# Fitting an antibody to a Streptomyces recombinase family protein

The surface this antibody covers consists mainly of two helices and a neighbouring loop on a recombinase family protein from Streptomyces. Acidic side chains project from the loop and one helix, while the other helix mixes arginines with small nonpolar patches.

Target sequence: MLRRAQLETVLRGVAGEKRVALYVLVGFRQDAAPRLASAQALATRRGWTVADRTFDVTGPTDPATRPQLARLLAAARRGEIHGILAASRVDISDNDREYEAMLEQIRTLGAGLALAREENVL

Starting antibody Fv: VH: QVQLQQSGAELVKPGASVKLSCTPSGFTSTNLLIQWVKQRPEQGLEWIGRIHLRYGYTKYDPKFQGKATITADTSSNTAYLQLSSLTSEDTAVYYCASMDLIDLLSGALEYWGQGTTVTVSS VL: DIEMTQSPSSLGVSVGEKVTMSCKSSQNDPNNNEDYAGFAWYQQKPGQSPKLLIYWAKKRASGVPDRFTGTGSGTDFTLTISSVKAEDLAVYYCQQILGDRITFGAGTKLELK

In silico complex, binder last:
């Protein structure tokens, strides 16, 4: 079961401005701009306000250890953003258990996650 | 109050195995990373590895692969550290440590157990 | 392998003195910035568990007095105690979080002259 619609559900409960942050993961020497543009395009199509945009260059580490993702989770805890918008699932993790753990963490904060590409789009 | 309760002291013989436990209480959920740290007498701190308490995924410092096995039991909300093929170098205090689910201290260890002393002697 | 070089190994002080100790990582984390670094400081008194003092290089943990200040960037980090109290006599450990790994420094023992 895919978690893509979770952010939309959270945002339906938000009165007023719906604020998201864009987040992507890149490796060394990779340009984050194309992946951020993909996430931006979804936010634009949905009319969501982009309050922040960032990326980690750690490569595929446990998302729980990534400093920029942690900063966005802090913003979500403080109510400054309602969700995180990534380009694809691999920006979070390609390990199912790590991915589910991060989804639960985001949900516990009362926030959502959306992906510009569906988790299983062919 | 947030606590990490560890099992009692162990006196064991070389070549044996030991299994130490760490039970969190007072946390808001089981979406926790439990870290294990070794401290030899009069020595510094060494990170052994971690486990996600609910989802069971692990990471280890390479020095402890083959020596340490970290597991969790979701029914008892308890993490375990098993040490195998014990030698005198395994004589140490073993701490578990963690952070609250949303605290963004990823990798920084806000909560510590009381420590479990393992003594390996013939 | 990540190595953390912590200095000095021990330091004799008088109550009221300003103290600095340093920690140097063998690897730079390109994600670190002024406000967000995977770097922490711990205090450990004899017979006790370590206590988190500083996270993200410069943020004080809950209940930590403002005489404790973390600074630094890149590979070089410093803990300062602006006016040492007797209760501050302990071993201090730095820690780096880099990728999936956690690495501790060897410690700086703060003791009374």
């Amino acid at each position: 079961m895919l978690r893509r619609a979770q952010l939309e559900t959270v945002l339906r409960g938000v009165a007023g401005e719906k604020r998201v942050a864009l987040y992507v993961l890149v490796g060394f020497r990779q340009d984050a701009a194309p992946r951020l543009a993909s996430a931006q395009a979804l936010a634009t199509r949905r009319g969501w306000t982009v309050a922040d945009r960032t990326f980690d260059v750690t490569g595929p580490t446990d998302p729980a250890t990534r400093p920029q993702l942690a900063r966005l989770l802090a913003a979500a805890r403080r109510g400054e953003i309602h969700g995180i918008l990534a380009a694809s699932r691999v920006d979070i993790s390609d390990n199912d258990r790590e991915y589910e753990a991060m989804l639960e963490q985001i949900r516990t904060l009362g926030a959502g996650l959306a992906l510009a590409r569906e988790e299983n789009v062919l | 109050q947030v606590q990490l309760q560890q099992s009692g002291a162990e006196l064991v013989k070389p070549g044996a195995s030991v299994k130490l436990s760490c039970t969190p209480s007072g946390f808001t959920s089981t979406n926790l990373l439990i870290q294990w740290v070794k401290q030899r007498p009069e020595q510094g701190l060494e990170w052994i590895g971690r486990i996600h308490l609910r989802y069971g995924y692990t990471k280890y410092d390479p020095k402890f692969q083959g020596k340490a096995t970290i597991t969790a039991d979701t029914s008892s909300n308890t993490a375990y550290l098993q040490l195998s093929s014990l030698t005198s170098e395994d004589t140490a205090v073993y701490y578990c440590a963690s952070m609250d689910l949303i605290d963004l201290l990823s990798g920084a260890l806000e909560y510590w157990g009381q420590g479990t002393t393992v003594t390996v002697s013939s | 392998d990540i190595e953390m070089t912590q200095s000095p190994s021990s330091l004799g002080v008088s109550v009221g003195e300003k103290v600095t100790m340093s920690c140097k990582s063998s690897q730079n984390d390109p994600n670190n910035n002024e406000d967000y670094a995977g770097f922490a400081w711990y205090q450990q008194k004899p017979g006790q568990s370590p206590k988190l003092l500083i996270y993200w290089a410069k943020k004080r943990a809950s209940g930590v007095p403002d005489r404790f200040t973390g600074t630094g960037s890149g590979t070089d980090f410093t803990l300062t105690i602006s006016s040492v109290k007797a209760e501050d006599l302990a071993v201090y450990y730095c820690q780096q979080i880099l990728g999936d790994r956690i690495t501790f420094g060897a410690g700086t023992k703060l003791e009374l002259k």

Residues are numbered sequentially along each chain, not by an antibody convention. All structures here are modelled, and every effect on binding is computed from them rather than measured. Each round mutates the parent, meaning the best design so far.

## The central contacts

What happens with heavy-chain Y57→D, in CDR-H2? Predicted binding is greatly reduced. The tyrosine hydrogen-bonds to target D62 and rests against D62, R97 and E98, whereas the mutant cannot be placed reliably on the target. Aspartate removes the ring and brings negative charge toward two acids, and both effects may hurt.

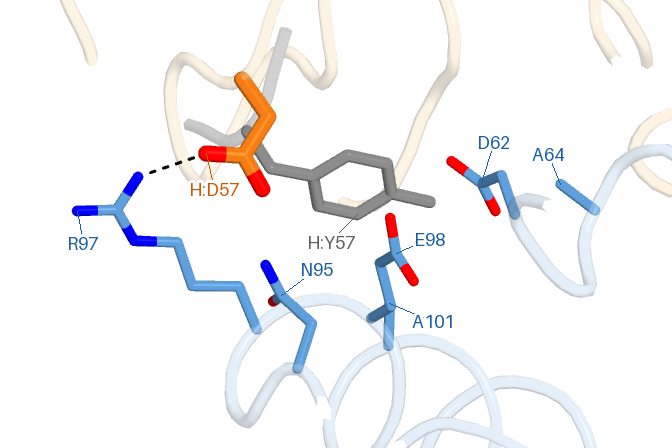
Heavy-chain Y57→D near target D62, R97 and E98, with the old side chain gray, the new one orange and target residues blue. The close-ups each come from a single predicted structure, whose polar contacts are dashed; the text goes by what most predictions agree on, which may be fewer bonds.

How does heavy-chain Y57→H/L101→Q fare? Predicted binding is sharply reduced, and no dependable complex emerges. In the parent, heavy-chain L101 of CDR-H3 lies against target Q105 and hydrogen-bonds to it through its own backbone. Two contact sites change together, so this round cannot divide the blame.

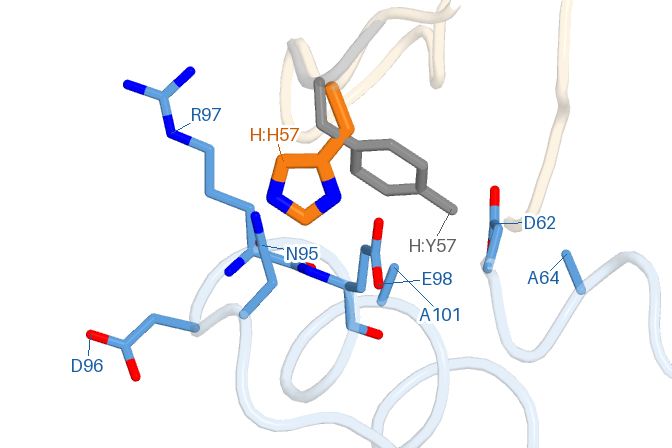
Heavy-chain Y57→H, overlaid on the parent's pose beside target D62, R97 and E98.

What about heavy-chain L101→V/light-chain I97→F? Predicted binding is greatly reduced, with no trustworthy placement. Valine may fall short of target Q105, or phenylalanine may crowd target T65, which the CDR-L3 isoleucine only grazes. Neither mutation is tested alone.

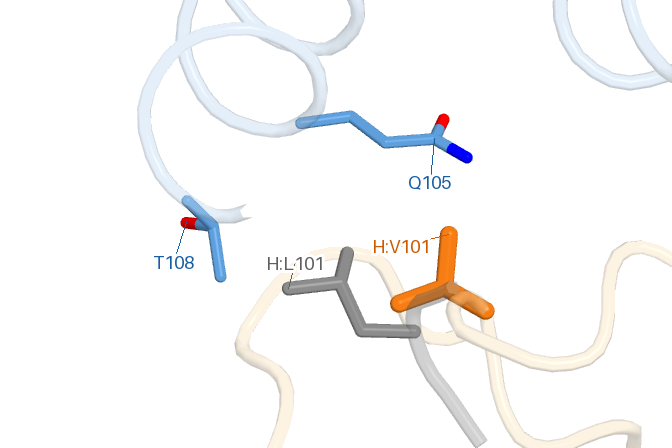
Heavy-chain L101→V beside target Q105 and T108.

## CDR-L1 and the heavy-chain loops

What does light-chain E34→P do in CDR-L1? Predicted binding is improved, and this design becomes the parent. Neither residue makes a lasting target contact, and heavy-chain L104 even loses its contact with target A70. The contacts do not explain the gain, although proline might steady the loop.

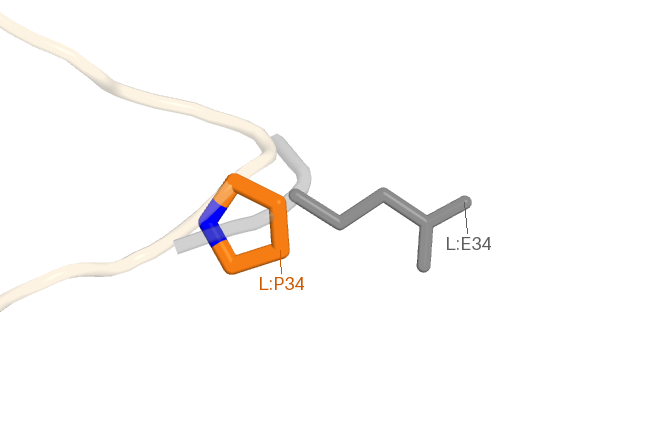
Light-chain E34→P, with no target residue near enough to show.

What follows from heavy-chain R54→K/light-chain P30→Y/light-chain I97→A? Predicted binding is essentially unchanged, so the parent stays. Lysine preserves the arginine's salt bridge to target E104. Both light-chain positions loosen their contacts, with target V57 and T65 respectively, while light-chain N31 gains one with target F55.

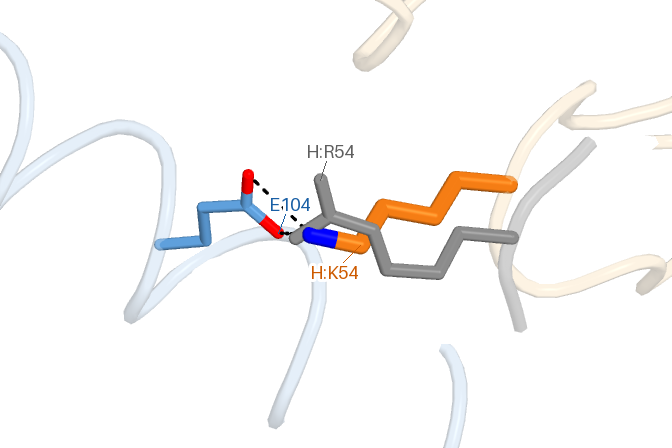
Heavy-chain R54→K beside target E104.

How does heavy-chain S106→T, in CDR-H3, compare? It leaves predicted binding about unchanged and is not kept. Serine skims target A64 through P67 and A70, while threonine, with its extra methyl group, settles against T65 and P67. A closer contact need not bring a benefit.

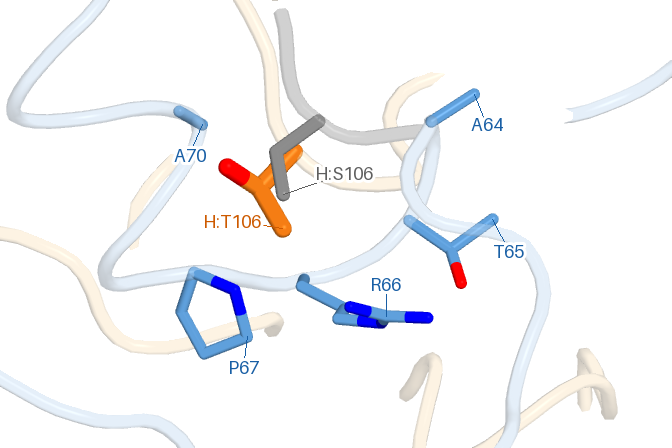
Heavy-chain S106→T near target T65, P67 and A70.

## Around the target's acidic residues

What is the effect of heavy-chain R50→Q, in CDR-H2? Predicted binding is greatly reduced. Arginine forms a salt bridge with target D62, and the glutamine variant has no reliable binding arrangement. Glutamine can still donate hydrogen bonds, so the missing charge or reach is the likely cause.

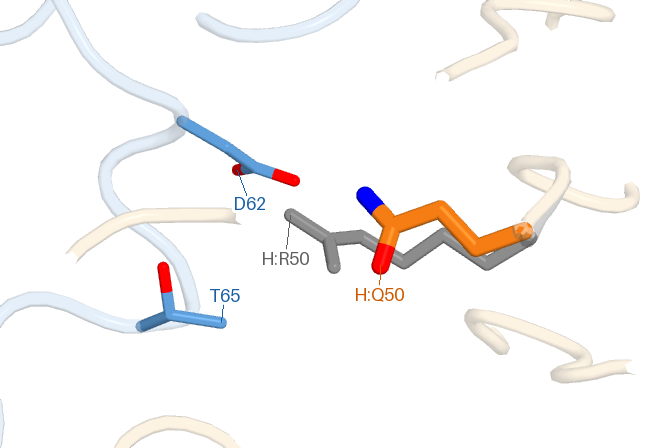
Heavy-chain R50→Q, overlaid on the parent's pose beside target D62 and T65.

What comes of heavy-chain Y55→F/heavy-chain S106→R/light-chain Y36→R? Together they leave predicted binding much reduced and the placement uncertain. Heavy-chain Y55 covers target E100, A101 and E104, and phenylalanine lacks the hydroxyl for its hydrogen bond to E104. Light-chain Y36 leans on target R71, which could repel an arginine, and heavy-chain R106 may be too bulky. Any of these could contribute.

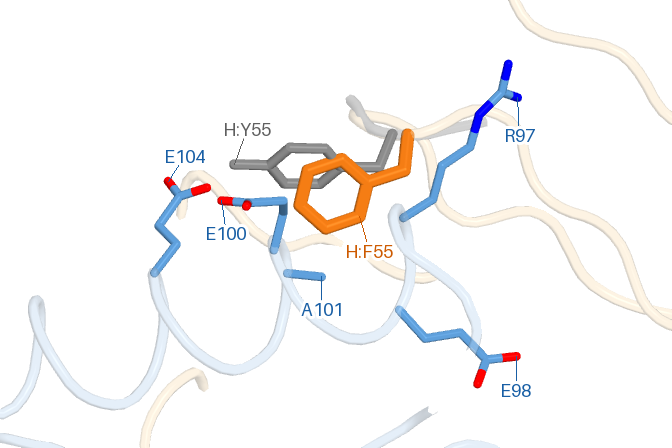
Heavy-chain Y55→F, overlaid on the parent's pose near target E100, A101 and E104.

And heavy-chain Y57→H by itself? Predicted binding is greatly reduced, with no convincing complex. Histidine is aromatic but shorter, and probably cannot reproduce both the hydrogen bond to target D62 and the fit against R97 and E98. This mutation could account for the second round's loss, leaving the effect of heavy-chain L101→Q unknown.

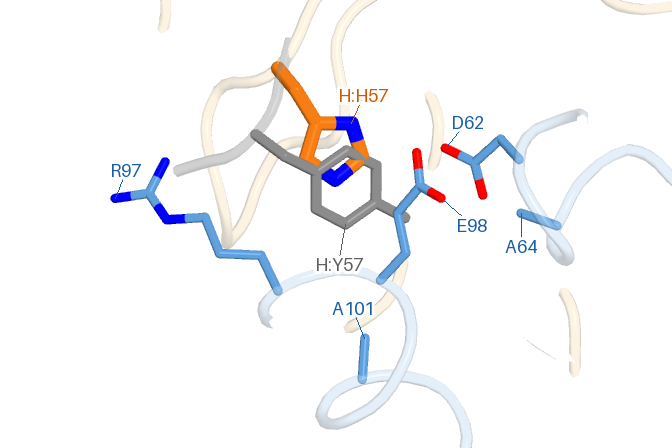
Heavy-chain Y57→H among target D62, R97 and E98.

Where does light-chain N33→Q/D100→E lead? Predicted binding is reduced. The glutamine firms up a faint contact with target Q68. In CDR-L3, the glutamate retains the aspartate's contact with target T61 and hydrogen bond to the D62 backbone, but carries its charge close to target D62 and E98. Repulsion is a plausible cause. The salt bridge from heavy-chain K59 to target E98 also disappears, as does the backbone hydrogen bond from light-chain G99 to target T65.

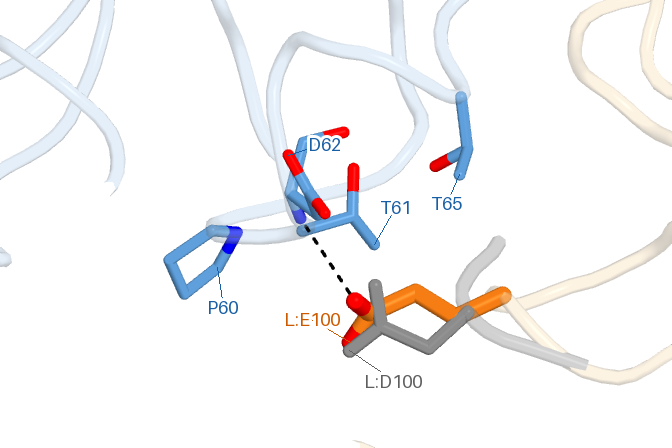
Light-chain D100→E beside target T61, D62 and T65.

How does the design respond to light-chain Y36→Q/I97→Q? Predicted binding is roughly unchanged, and the parent is retained. The glutamines maintain the old contacts with target R71 and T65, suggesting some tolerance at both positions. Elsewhere, heavy-chain N31 loses contact with target E104, and hydrogen bonds from heavy-chain Y55 to E104 and light-chain G99 to T65 vanish without an evident net cost.

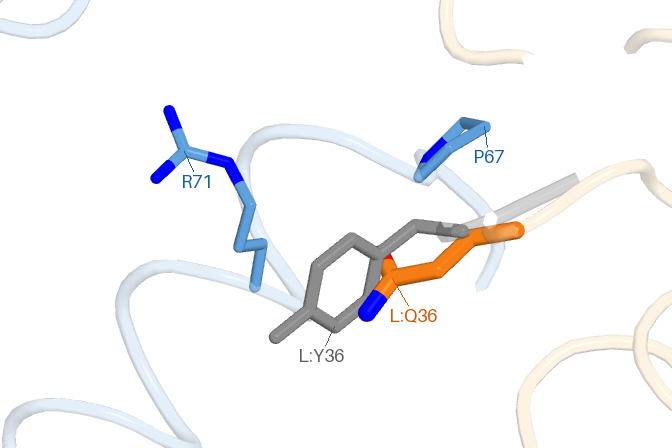
Light-chain Y36→Q near target P67 and R71.

What does heavy-chain R54→L bring? Predicted binding is reduced. Arginine lies against target E104 and pairs with its charge, while leucine makes no persistent contact. Heavy-chain Y55 also loses its hydrogen bond to E104. Since lysine preserves the salt bridge, this position appears to favor positive charge.

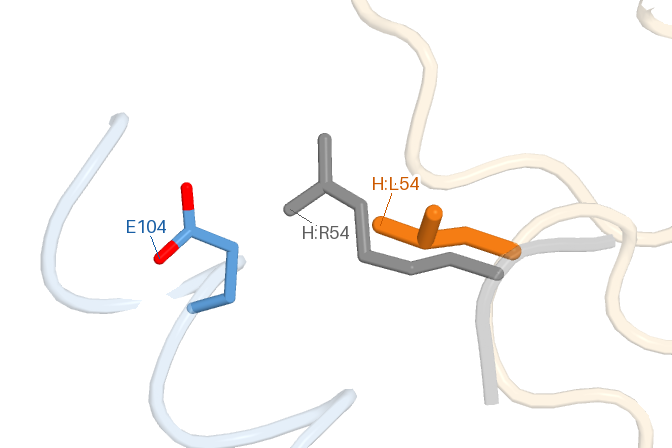
Heavy-chain R54→L beside target E104.

## CDR-H3 and the arginine-bearing helix

What happens with heavy-chain L104→S? Predicted binding is practically unchanged, and the mutation is not carried forward. Leucine nestles against target L73 and A74, whereas serine only brushes A74. New contacts may compensate: heavy-chain R50 hydrogen-bonds to target T65, and light-chain N31 hydrogen-bonds to target T54 and meets F55.

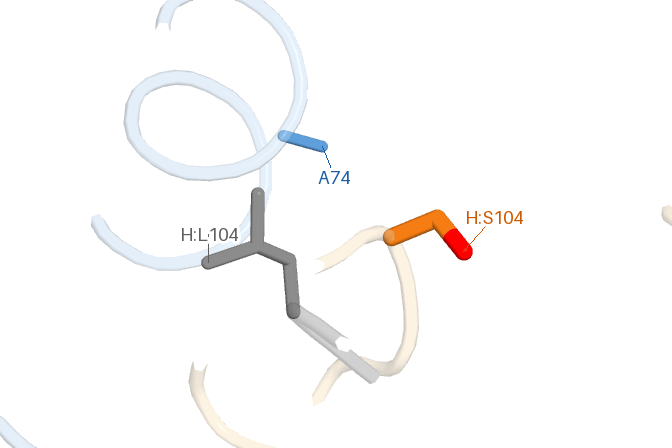
Heavy-chain L104→S near target A74, with the parent overlaid on the new pose.

How does heavy-chain R54→K/D103→P turn out? Predicted binding is improved, and both mutations enter the parent. Lysine keeps the salt bridge to target E104. Proline trades a marginal contact with target R77 for an equally marginal one with A74, and heavy-chain S106 now rests on target P67. Proline may shape CDR-H3 favorably, but neither mutation is isolated.

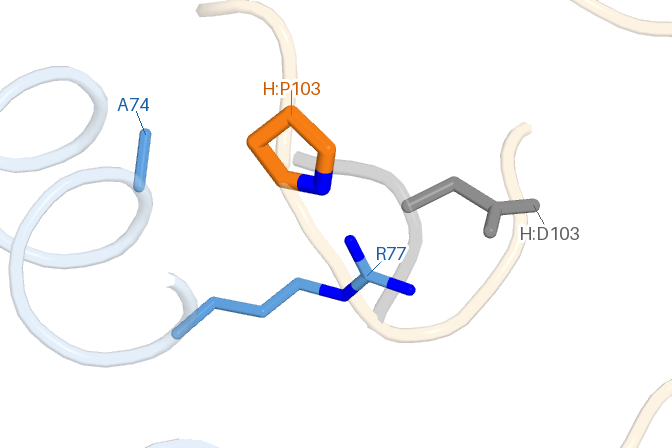
Heavy-chain D103→P near target A74 and R77.

## Along the target's strand and loop

What results from light-chain N32→Y/G99→S? Predicted binding is reduced. The asparagine hydrogen-bonds to target T54 and lies against F55, while tyrosine holds no steady contact. The glycine's backbone hydrogen bond to target T65 gives way to a glancing contact between serine and target T61.

The neighbours rearrange too. Light-chain N31 moves from target Q68 to D56 and V57, and light-chain D100 gains a hydrogen bond to T65. Heavy-chain K59 loses its bridge to target E98, and light-chain W56 leaves target A70. The lost polar contacts may outweigh the gains, with either mutation potentially responsible.

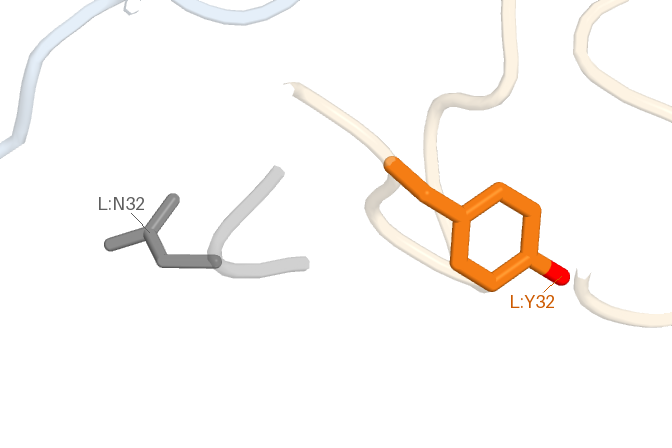
Light-chain N32→Y, with the parent overlaid on the new pose and no target residue near enough to show.

What about heavy-chain G56→R/heavy-chain P103→D/light-chain G38→F? Predicted binding is improved, and this design becomes the parent. Where light-chain G38 scarcely reaches target P67, phenylalanine spreads across T65, R66, P67 and A70, plausibly filling unused space. Heavy-chain R56 and the restored D103 replace faint contacts with backbone hydrogen bonds to target R97 and R77 respectively, so their charges need not be the explanation.

The antibody also shifts. Heavy-chain K59 and L101 gain contacts with target D62 and A64, and the backbone of heavy-chain I102 hydrogen-bonds to R77. Heavy-chain N31 releases target A101 and E104, and heavy-chain S106 leaves P67. The credit belongs to the combination.

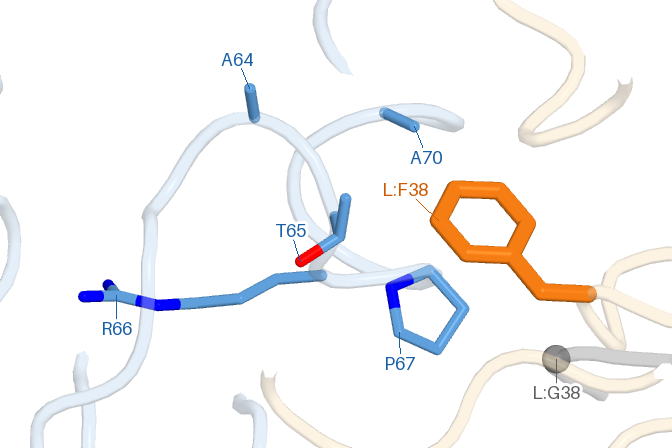
Light-chain G38→F beside target T65, R66, P67 and A70.

## The whole interface

This last design is the best overall, with predicted binding greatly improved over the start. It carries heavy-chain R54→K/G56→R and light-chain E34→P/G38→F.

Final sequence: VH: QVQLQQSGAELVKPGASVKLSCTPSGFTSTNLLIQWVKQRPEQGLEWIGRIHLKYRYTKYDPKFQGKATITADTSSNTAYLQLSSLTSEDTAVYYCASMDLIDLLSGALEYWGQGTTVTVSS VL: DIEMTQSPSSLGVSVGEKVTMSCKSSQNDPNNNPDYAFFAWYQQKPGQSPKLLIYWAKKRASGVPDRFTGTGSGTDFTLTISSVKAEDLAVYYCQQILGDRITFGAGTKLELK

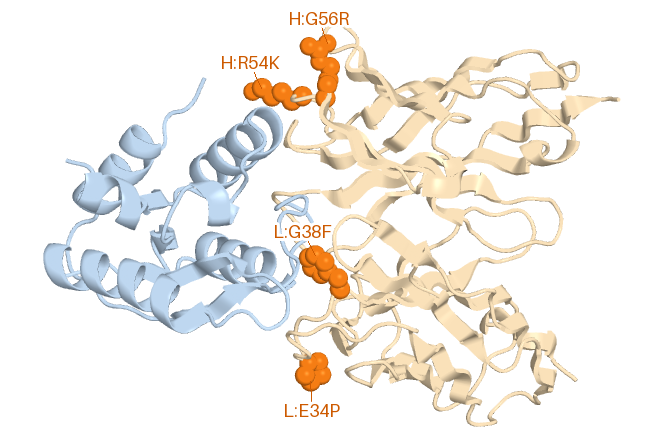
The final complex, with the target pale blue, the binder pale orange and side chains that differ from the start as orange spheres.

The predictions favor a CDR-H2 that complements the target's acids. The clearest evidence supports arginine at heavy-chain 50 and tyrosine at heavy-chain 57, both engaging target D62, and arginine or lysine at heavy-chain 54 facing target E104. Heavy-chain Y55, K59 and L101 contribute contacts, although none is tested alone.

In the light chain, the predictions favor proline at 34 and, as part of a combination, phenylalanine at 38. Retaining light-chain N32, G99 and D100 is the cautious choice. Heavy-chain 104 and 106 tolerate the small polar replacements tried.

The changes to avoid are neutralizing heavy-chain 50 or 54, shortening heavy-chain Y57 and, probably, bringing negative charge closer to target D62 and E98.